# Designing an antibody Fv against a Solirubrobacterales autotransporter

Target, the autotransporter or possibly one domain of it: MATSSATATGRDRPVKEHVDLVLVKKSGMTKFEHKGRATGTVAGTVRSRITLTHSVVLKGTVTITTAAGAVRMTVDGRARSLGLRTKFTGKATIAGGTGRYAKATGVGRFTGVVNRDTWHATIDATGTYRY

Starting Fv, numbered sequentially along each chain: VH: EVQLVESGGGLVQPDGSLRLSCAVSGYSITGEAFWNWIRQAPGKGLEWVASVDSEGETDYNPSVKGRITISRDDSKNTFYLQMNSLRAEDTAVYYCARAIFISESLAFDVWGQGTLVTVSS VL: DIQLTQSPSSLSASVGDRVTITCRASQSLNNVDINELNWYQQKPGKAPKLLIYAASNLQSGVPSRFSGSGSGTDFTLTISSLQPEDFATYYCQQQYSFPATFGQGTKVEIK

Backbone model:
């Protein structure tokens, strides 16, 4: 695992996610809010708030809400291409949660593709977490 | 085969204005690239000044923000640097440069030959 | 802004020498598996020329005696056997955050 997270002494569990996002709100070319669905290890509804700087640097928060609780993450990514379908890659870090995930920690990597006409996105992520 | 050619440099008085042009050939300015100005004061290193992308999104070095404007004219395949309120520290060779993704990494892969701007006292 | 500090600022070398130039960043340039650090060569009176992108990848058309290595904050450009045409100034440049910034340069001179 190519993560640089703080040392964990318990058992890390693998995570694999696929996320589909639909744009809800856009402020110019810099701020975006999405809703969507996550499938995979942590399945649920998704909300995101993203700041895009210089068309390249992506930062923000993502929350997955399940029946067992919510997981809140910070994301830090970069564009890897230009054009209508723009690839982004980056890291996601668990920043908090509720219910089952109240004490969750974890790190992951993601690859996403954004349609720059609609700003809808698809994301695949892998990583490890504990809760 | 992609070429960038700067023009418009010269001698200008303090607090004056100057517009630089970068003519692009062999590649469309509307292509998947960032179009940049990078300057080099005499005997000094390189400083990124400004960029504009295929969508017209502009970015500026904080050191020049408010005095300098980058723009483009797609019909002429040309982008520009408008410099106002010029100071002695703006004396430099100004290069235009293309940035593209090479295997997912962004780099300045094509540069012009530069145009000298001298701000006299 | 991310500051890049090159070492040495200048060096004198002979044809055939192995030359090593370092670049130290004020913060990590790594995003996942990509280190956003490039190297350029500039000859007097000429524009810079891209040599290395993403720390270690050789740009098309650049001789194989040039190589790059490093990650995070510490990066190295190596010329394995210096040639007459390699006497120039070399710059590292980061693309990790805005504004893009350059190191102060390393001048390689003939001994």
């Amino acid at each position: 695992m190519a993560t640089s997270s703080a040392t964990a002494t318990g058992r890390d569990r693998p995570v694999k996610e696929h996320v589909d996002l639909v744009l809800v709100k856009k402020s110019g070319m810099t701020k975006f809010e999405h809703k969507g669905r996550a499938t995979g290890t942590v399945a649920g509804t998704v909300r995101s708030r993203i700041t895009l700087t210089h068309s390249v640097v992506l930062k923000g928060t993502v929350t997955i809400t399940t029946a067992a609780g919510a997981v809140r993450m910070t994301v830090d990514g970069r564009a890897r291409s230009l054009g209508l379908r723009t690839k982004f890659t980056g890291k996601a870090t668990i920043a908090g949660g509720t219910g089952r995930y109240a004490k969750a920690t974890g790190v992951g990597r993601f690859t996403g593709v954004v349609n720059r006409d609609t700003w809808h996105a698809t994301i695949d992520a892998t990583g490890t977490y504990r809760y | 085969e992609v070429q960038l050619v700067e023009s418009g440099g010269g001698l200008v008085q303090p607090d004056g204005s100057l517009r630089l042009s970068c003519a692009v050939s062999g590649y469309s300015i509307t292509g998947e690239a960032f179009w940049n100005w990078i300057r080099q004061a005499p005997g000094k290193g390189l400083e990124w000044v400004a960029s504009v992308d295929s969508e017209g999104e502009t970015d500026y070095n904080p050191s020049v923000k408010g005095r300098i404007t980058i723009s483009r004219d797609d019909s002429k395949n040309t982008f520009y640097l408008q410099m106002n309120s010029l100071r002695a520290e703006d004396t430099a060779v100004y290069y235009c440069a293309r940035a593209i993704f090479i295997s997912e990494s962004l780099a300045f892969d094509v540069w012009g030959q530069g145009t000298l701007v001298t701000v006299s006292s | 802004d991310i500051q890049l500090t090159q070492s040495p600022s200048s060096l004198s070398a002979s044809v055939g020498d192995r030359v090593t130039i370092t670049c130290r960043a004020s913060q990590s340039l790594n995003n996942v598996d990509i280190n956003e650090l490039n190297w350029y060569q500039q000859k007097p009176g000429k524009a810079p020329k891209l040599l290395i992108y993403a720390a270690s990848n050789l740009q098309s058309g650049v001789p194989s005696r040039f190589s790059g290595s490093g990650s995070g904050t510490d990066f190295t450009l190596t010329i394995s056997s210096l040639q007459p045409e390699d006497f120039a100034t070399y710059y590292c440049q980061q693309q990790y955050s805005f504004p893009a910034t350059f190191g102060q340069g390393t001048k390689v001179e003939i001994k």

All structures and binding outcomes here were predicted by computation, and none was measured.

## Trial 1: heavy F101D and E104P

After heavy F101D and E104P, the binder was predicted to hold the target far more loosely than the starting design did. Both sites lay in CDR-H3, where heavy Phe101 had rested against target Ala79 through Leu82 and heavy Glu104 had formed a salt bridge with target Lys87. The variant had no reliable pose. Losing both an aromatic ring and an ion pair probably undermined it.

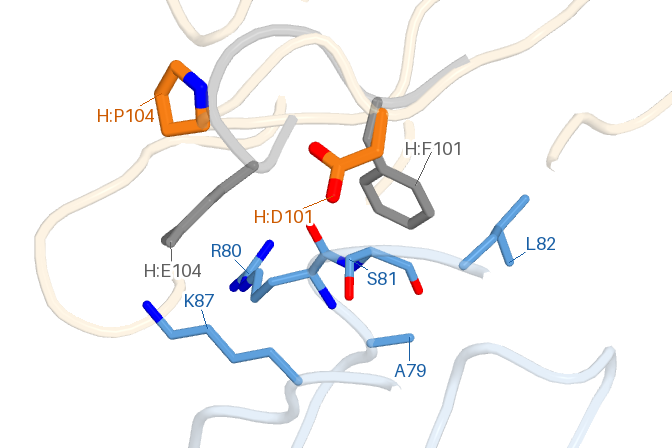
Heavy F101D and E104P, laid onto the earlier pose near target Ala79 through Leu82 and Lys87, with old side chains gray, new ones orange and target residues blue. These views use one predicted model apiece and draw its polar contacts as dashes; the text counts only contacts that most of the models share.

## Trial 2: heavy E104Q and light Y96D

Heavy E104Q with light Y96D gave weaker computed binding. Neutral heavy Gln104 stayed against target Arg80 but lost the salt bridge to Lys87. In CDR-L3, light Asp96 kept only a backbone hydrogen bond to target Arg78, giving up the tyrosine's packing and side-chain hydrogen bond. Either loss could have mattered.

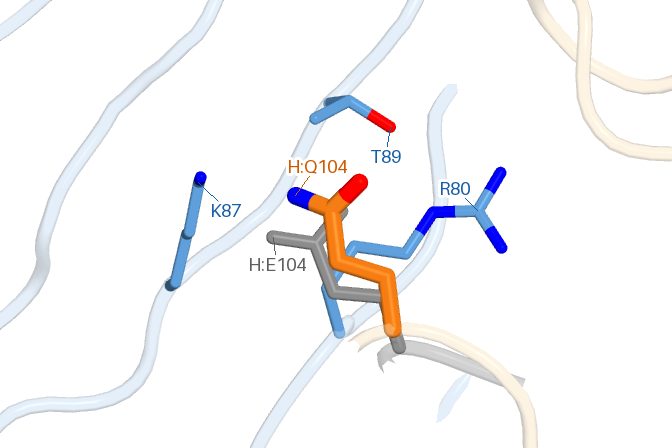
Heavy E104Q beside target Arg80, Lys87 and Thr89.

## Trial 3: heavy E32Q and E57M

With heavy E32Q and E57M, the modelled binder appeared to bind about as tightly as before. Heavy residue 32 in CDR-H1 still touched target Leu82 and Gly83, and heavy residue 57 in CDR-H2 still touched target Met29. Neither glutamate had formed a salt bridge, so their charges were probably dispensable. The starting design remained the best design so far.

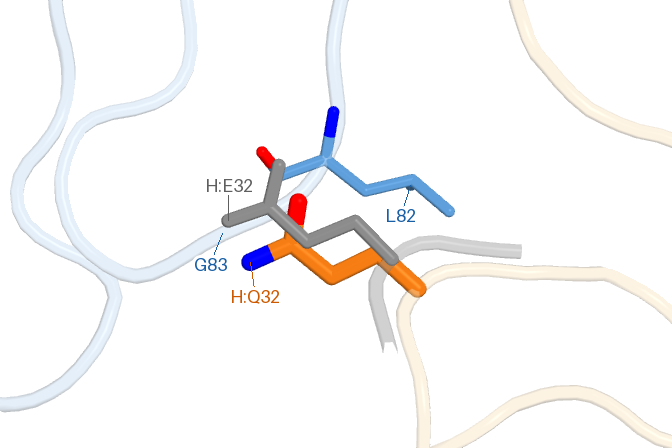
Heavy E32Q beside target Leu82 and Gly83.

## Trial 4: heavy F101L and light F98S

The model indicated that heavy F101L with light F98S greatly weakened the interface. Heavy Phe101 had covered target Ala79 through Leu82, and light Phe98 in CDR-L3 had leaned on target His54. No dependable pose emerged without them. Leucine and serine offer less nonpolar surface, a plausible cause, though the two effects could not be separated.

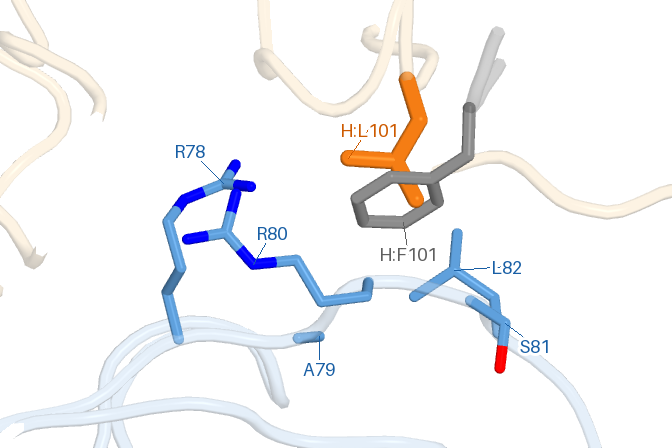
Heavy F101L beside target Arg78 through Leu82.

## Trial 5: heavy D53G and E104D

Under heavy D53G and E104D, predicted binding was impaired. Glycine removed the hydrogen bond from heavy Asp53 in CDR-H2 to target Ser55. The pose shifted, and heavy Asp104 made no lasting contact where glutamate had reached target Arg80 and Lys87. Either mutation could have prompted the shift.

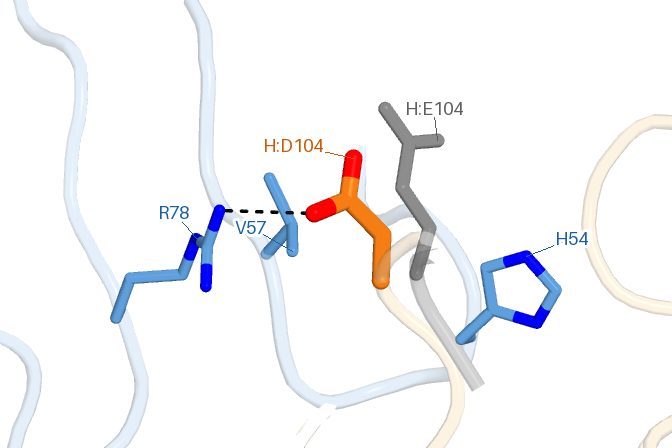
Heavy E104D, with the old binder laid onto the new pose and target His54, Val57 and Arg78 drawn.

## Trial 6: heavy A99G and E104D

As a result of heavy A99G and E104D, predicted affinity fell sharply. Heavy Ala99 had made no stable contact with the target, and the variant could not be placed reliably, so contacts offered no explanation. Glycine may have loosened the base of CDR-H3.

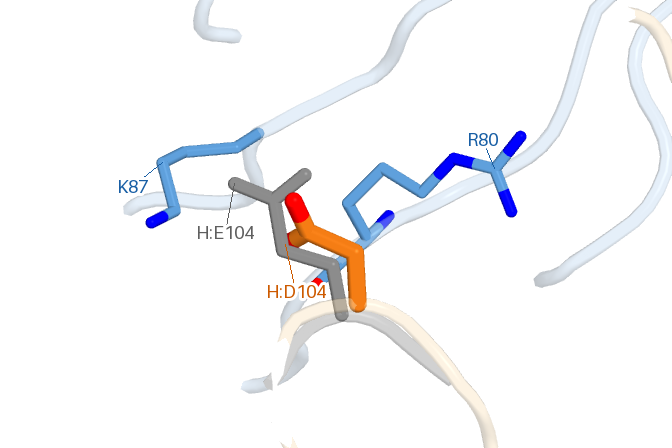
Heavy E104D beside target Arg80 and Lys87.

## Trial 7: heavy D59E and E104D

After heavy D59E and E104D, the binder was expected to grip the target more tightly than the starting design did. Heavy Asp104 retained the contacts with target Arg80 and the salt bridge to Lys87, so the shorter acid could reach. In CDR-H2, heavy Glu59 touched target His54 without the aspartate's hydrogen bond. Meanwhile, heavy Phe34 and Ser51 closed against that histidine, with the serine hydrogen-bonding to it.

The gain may have come from this rearrangement, and aspartate at heavy 104 was evidently not enough alone to explain the previous two losses. Both mutations were carried forward.

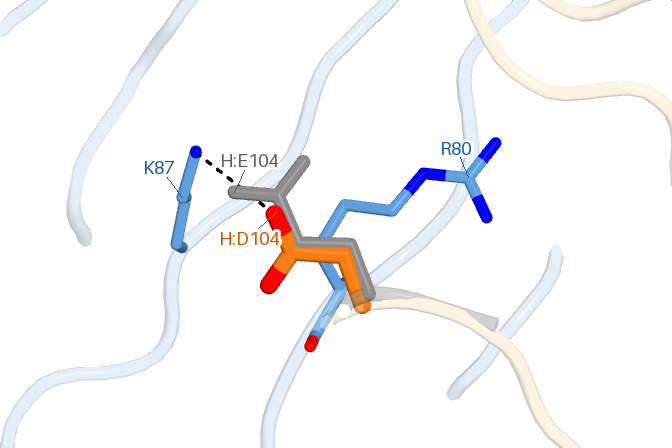
Heavy E104D beside target Arg80 and Lys87.

## Trial 8: heavy E57Q and light N31M

Computed binding for heavy E57Q with light N31M was far tighter than for the best design so far. Heavy Gln57 stayed on target Met29 but lost a backbone hydrogen bond to His54. In CDR-L1, light Asn31 had touched only target Arg78. Methionine spread across target Asp76, Gly77, Arg78, Gly90 and Lys91, and made a backbone hydrogen bond to Arg80.

Glycines leave a strand's surface exposed, which may suit a long, flexible, nonpolar side chain. That made light Met31 the likelier contributor, although it was not tested alone. Both mutations were carried forward.

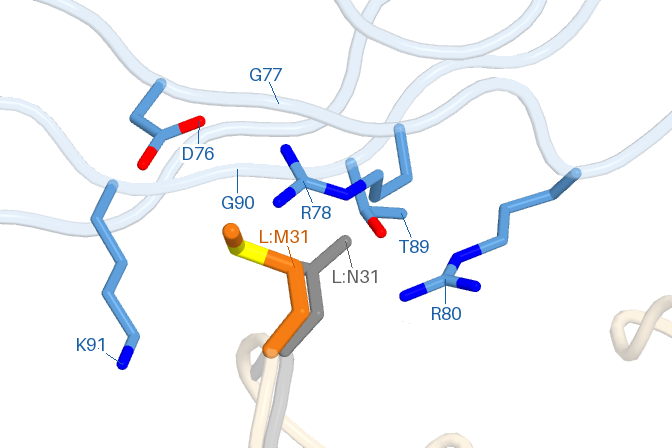
Light N31M beside target Asp76 through Arg78, Arg80 and Thr89 through Lys91.

## Trial 9: heavy Q57Y and light Y96W

With heavy Q57Y and light Y96W, the binder appeared in the prediction to bind far less tightly. The new rings kept the old partners, target Met29 and Arg78 respectively. However, heavy Ser51 and Asp53 no longer packed against target His54, and heavy Glu55 left target Met29. The added bulk may have displaced CDR-H2.

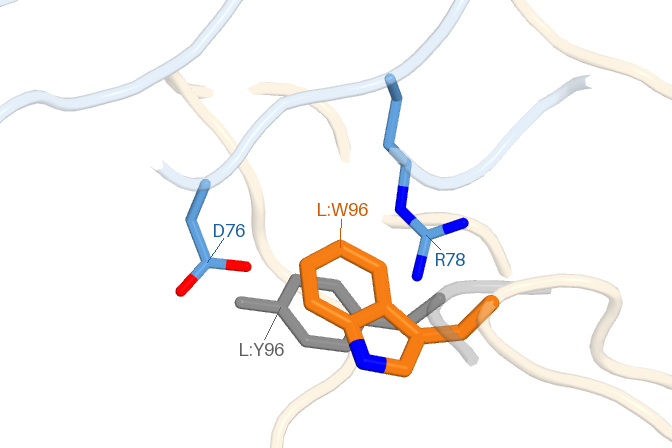
Light Y96W beside target Asp76 and Arg78.

## Trial 10: heavy A33P and L106Y

According to the model, heavy A33P with L106Y weakened the interface. Heavy Pro33 in CDR-H1 lost the alanine's faint touch on target Leu82, while heavy Tyr106 in CDR-H3 pressed on target Val56, which leucine had only grazed. Heavy Phe34 lost both of those target residues, and heavy Asp53 switched its hydrogen bond from target Ser55 to His54. Gains elsewhere, including a salt bridge from heavy Glu32 to target Arg116, apparently did not compensate.

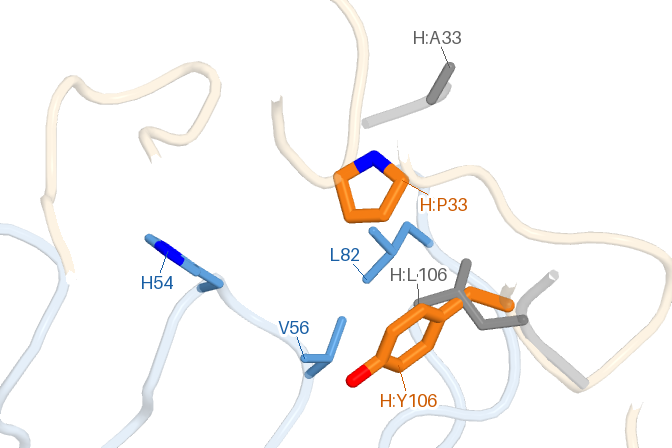
Heavy L106Y and A33P beside target His54, Val56 and Leu82.

## Trial 11: heavy Q57F and light F98M

Modelled binding under heavy Q57F and light F98M was impaired. Heavy Phe57 still met target Met29, but heavy Asp53 and Glu55 lost packing, as they had in Trial 9. Light Met98 kept target Thr53 and His54 but missed Val56 and Val57, which the phenylalanine had covered in the best design so far. A broad ring seemed better suited to that patch.

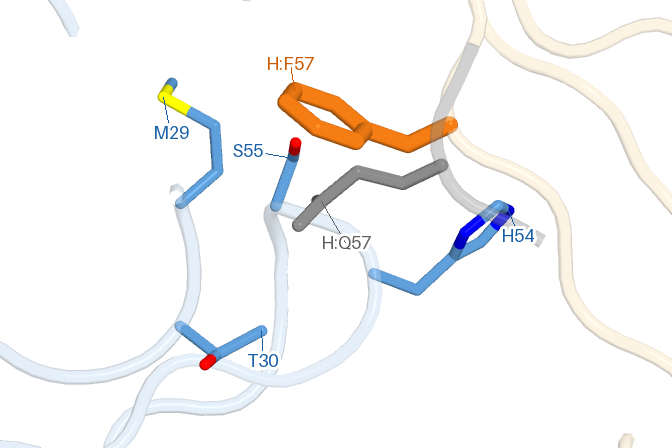
Heavy Q57F beside target Met29, Thr30, His54 and Ser55.

## Trial 12: heavy E59D and light Y96L

As a result of heavy E59D and light Y96L, computed affinity dropped steeply. Heavy Asp59 regained its hydrogen bond to target His54, while heavy Phe34 and Ser51 lost that histidine, undoing the rearrangement of Trial 7. Light Leu96 still contacted target Arg78, though without a ring to lay against it. Either change may have outweighed a new salt bridge from light Glu36 to that arginine.

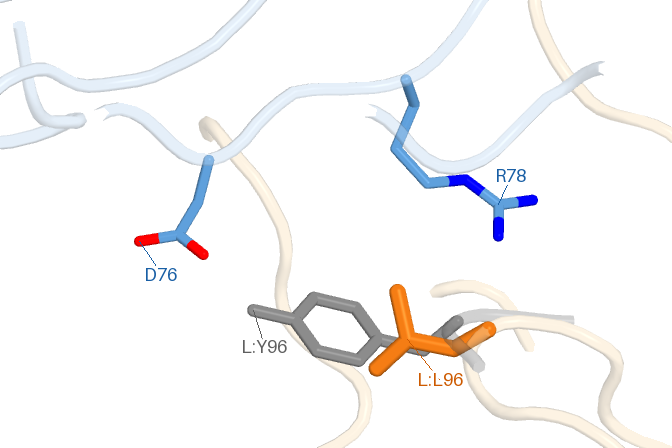
Light Y96L beside target Asp76 and Arg78.

## Trial 13: heavy E32R and S51Q

After heavy E32R and S51Q, the binder was predicted to hold on more loosely than the best design so far. Heavy Arg32 still touched target Leu82, but heavy Gln51 merely brushed target His54, losing the serine's hydrogen bond. Heavy Phe34 and Asp53 also lost that histidine, and the latter's bond to target Ser55 disappeared. Glutamine was probably too long for this site.

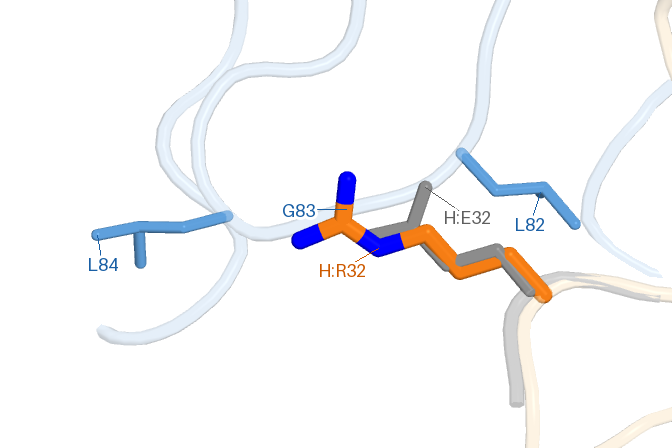
Heavy E32R beside target Leu82, Gly83 and Leu84.

## Trial 14: heavy Q57Y and light M31F

Heavy Q57Y with light M31F gave much weaker computed binding. Heavy Tyr57 remained on target Met29. Light Phe31 covered much of the methionine's patch but lost target Lys91 and the backbone bond to Arg80, perhaps because a rigid ring adapted less well. Heavy Glu59 gained a hydrogen bond to target His54, while heavy Phe34 and Ser51 again lost their hold on it.

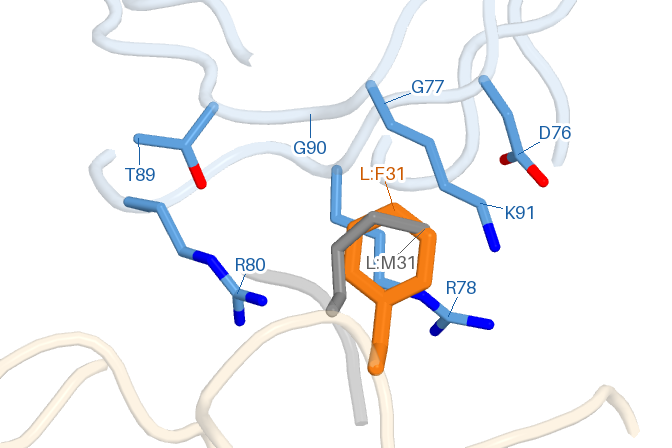
Light M31F beside target Asp76 through Arg78, Arg80 and Thr89 through Lys91.

## The final design

The best design came from Trial 8 and carried heavy E57Q, D59E and E104D with light N31M. It had a confidently modelled interface and was predicted to bind far more tightly than the starting design.

Final sequence: VH: EVQLVESGGGLVQPDGSLRLSCAVSGYSITGEAFWNWIRQAPGKGLEWVASVDSEGQTEYNPSVKGRITISRDDSKNTFYLQMNSLRAEDTAVYYCARAIFISDSLAFDVWGQGTLVTVSS VL: DIQLTQSPSSLSASVGDRVTITCRASQSLNMVDINELNWYQQKPGKAPKLLIYAASNLQSGVPSRFSGSGSGTDFTLTISSLQPEDFATYYCQQQYSFPATFGQGTKVEIK

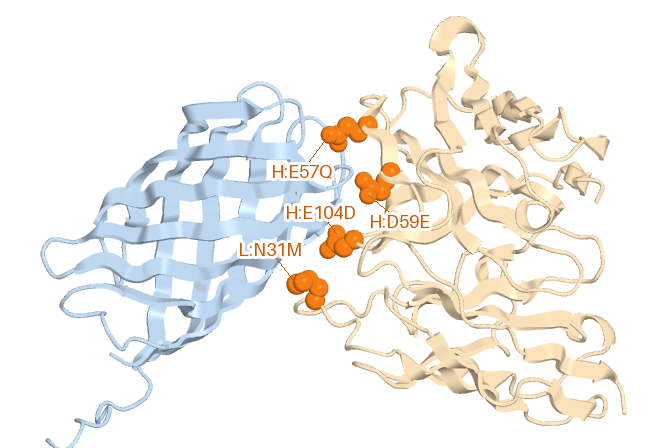
The final complex, with the target pale blue, the binder pale orange and side chains that differ from the start as orange spheres.

## What the predictions favored against this target

Because mutations came in pairs, these preferences were inferred. The predictions favored flexible, nonpolar light Met31 over the strands around target Gly77 and Gly90. They also favored keeping the existing rings: heavy Phe101 on target Ala79 through Leu82, light Tyr96 on target Arg78, and light Phe98 on target Thr53, His54, Val56 and Val57.

Acids complemented the basic surface. Aspartate or glutamate at heavy 104 paired with target Lys87, while light Asp33 and Glu36, never mutated, paired with target Arg109 and Arg80 respectively. Around target His54, the preferred arrangement combined heavy Phe34, a small hydrogen-bonding Ser51 and Glu59, with heavy Asp53 bonded to target Ser55.

The predictions argued against aromatics at heavy 57 or light 31, a longer side chain at heavy 51, loss of the acid at heavy 104, and glycine or proline at the heavy loop positions tried. New contacts did not appear to pay when established ones around target His54 were lost.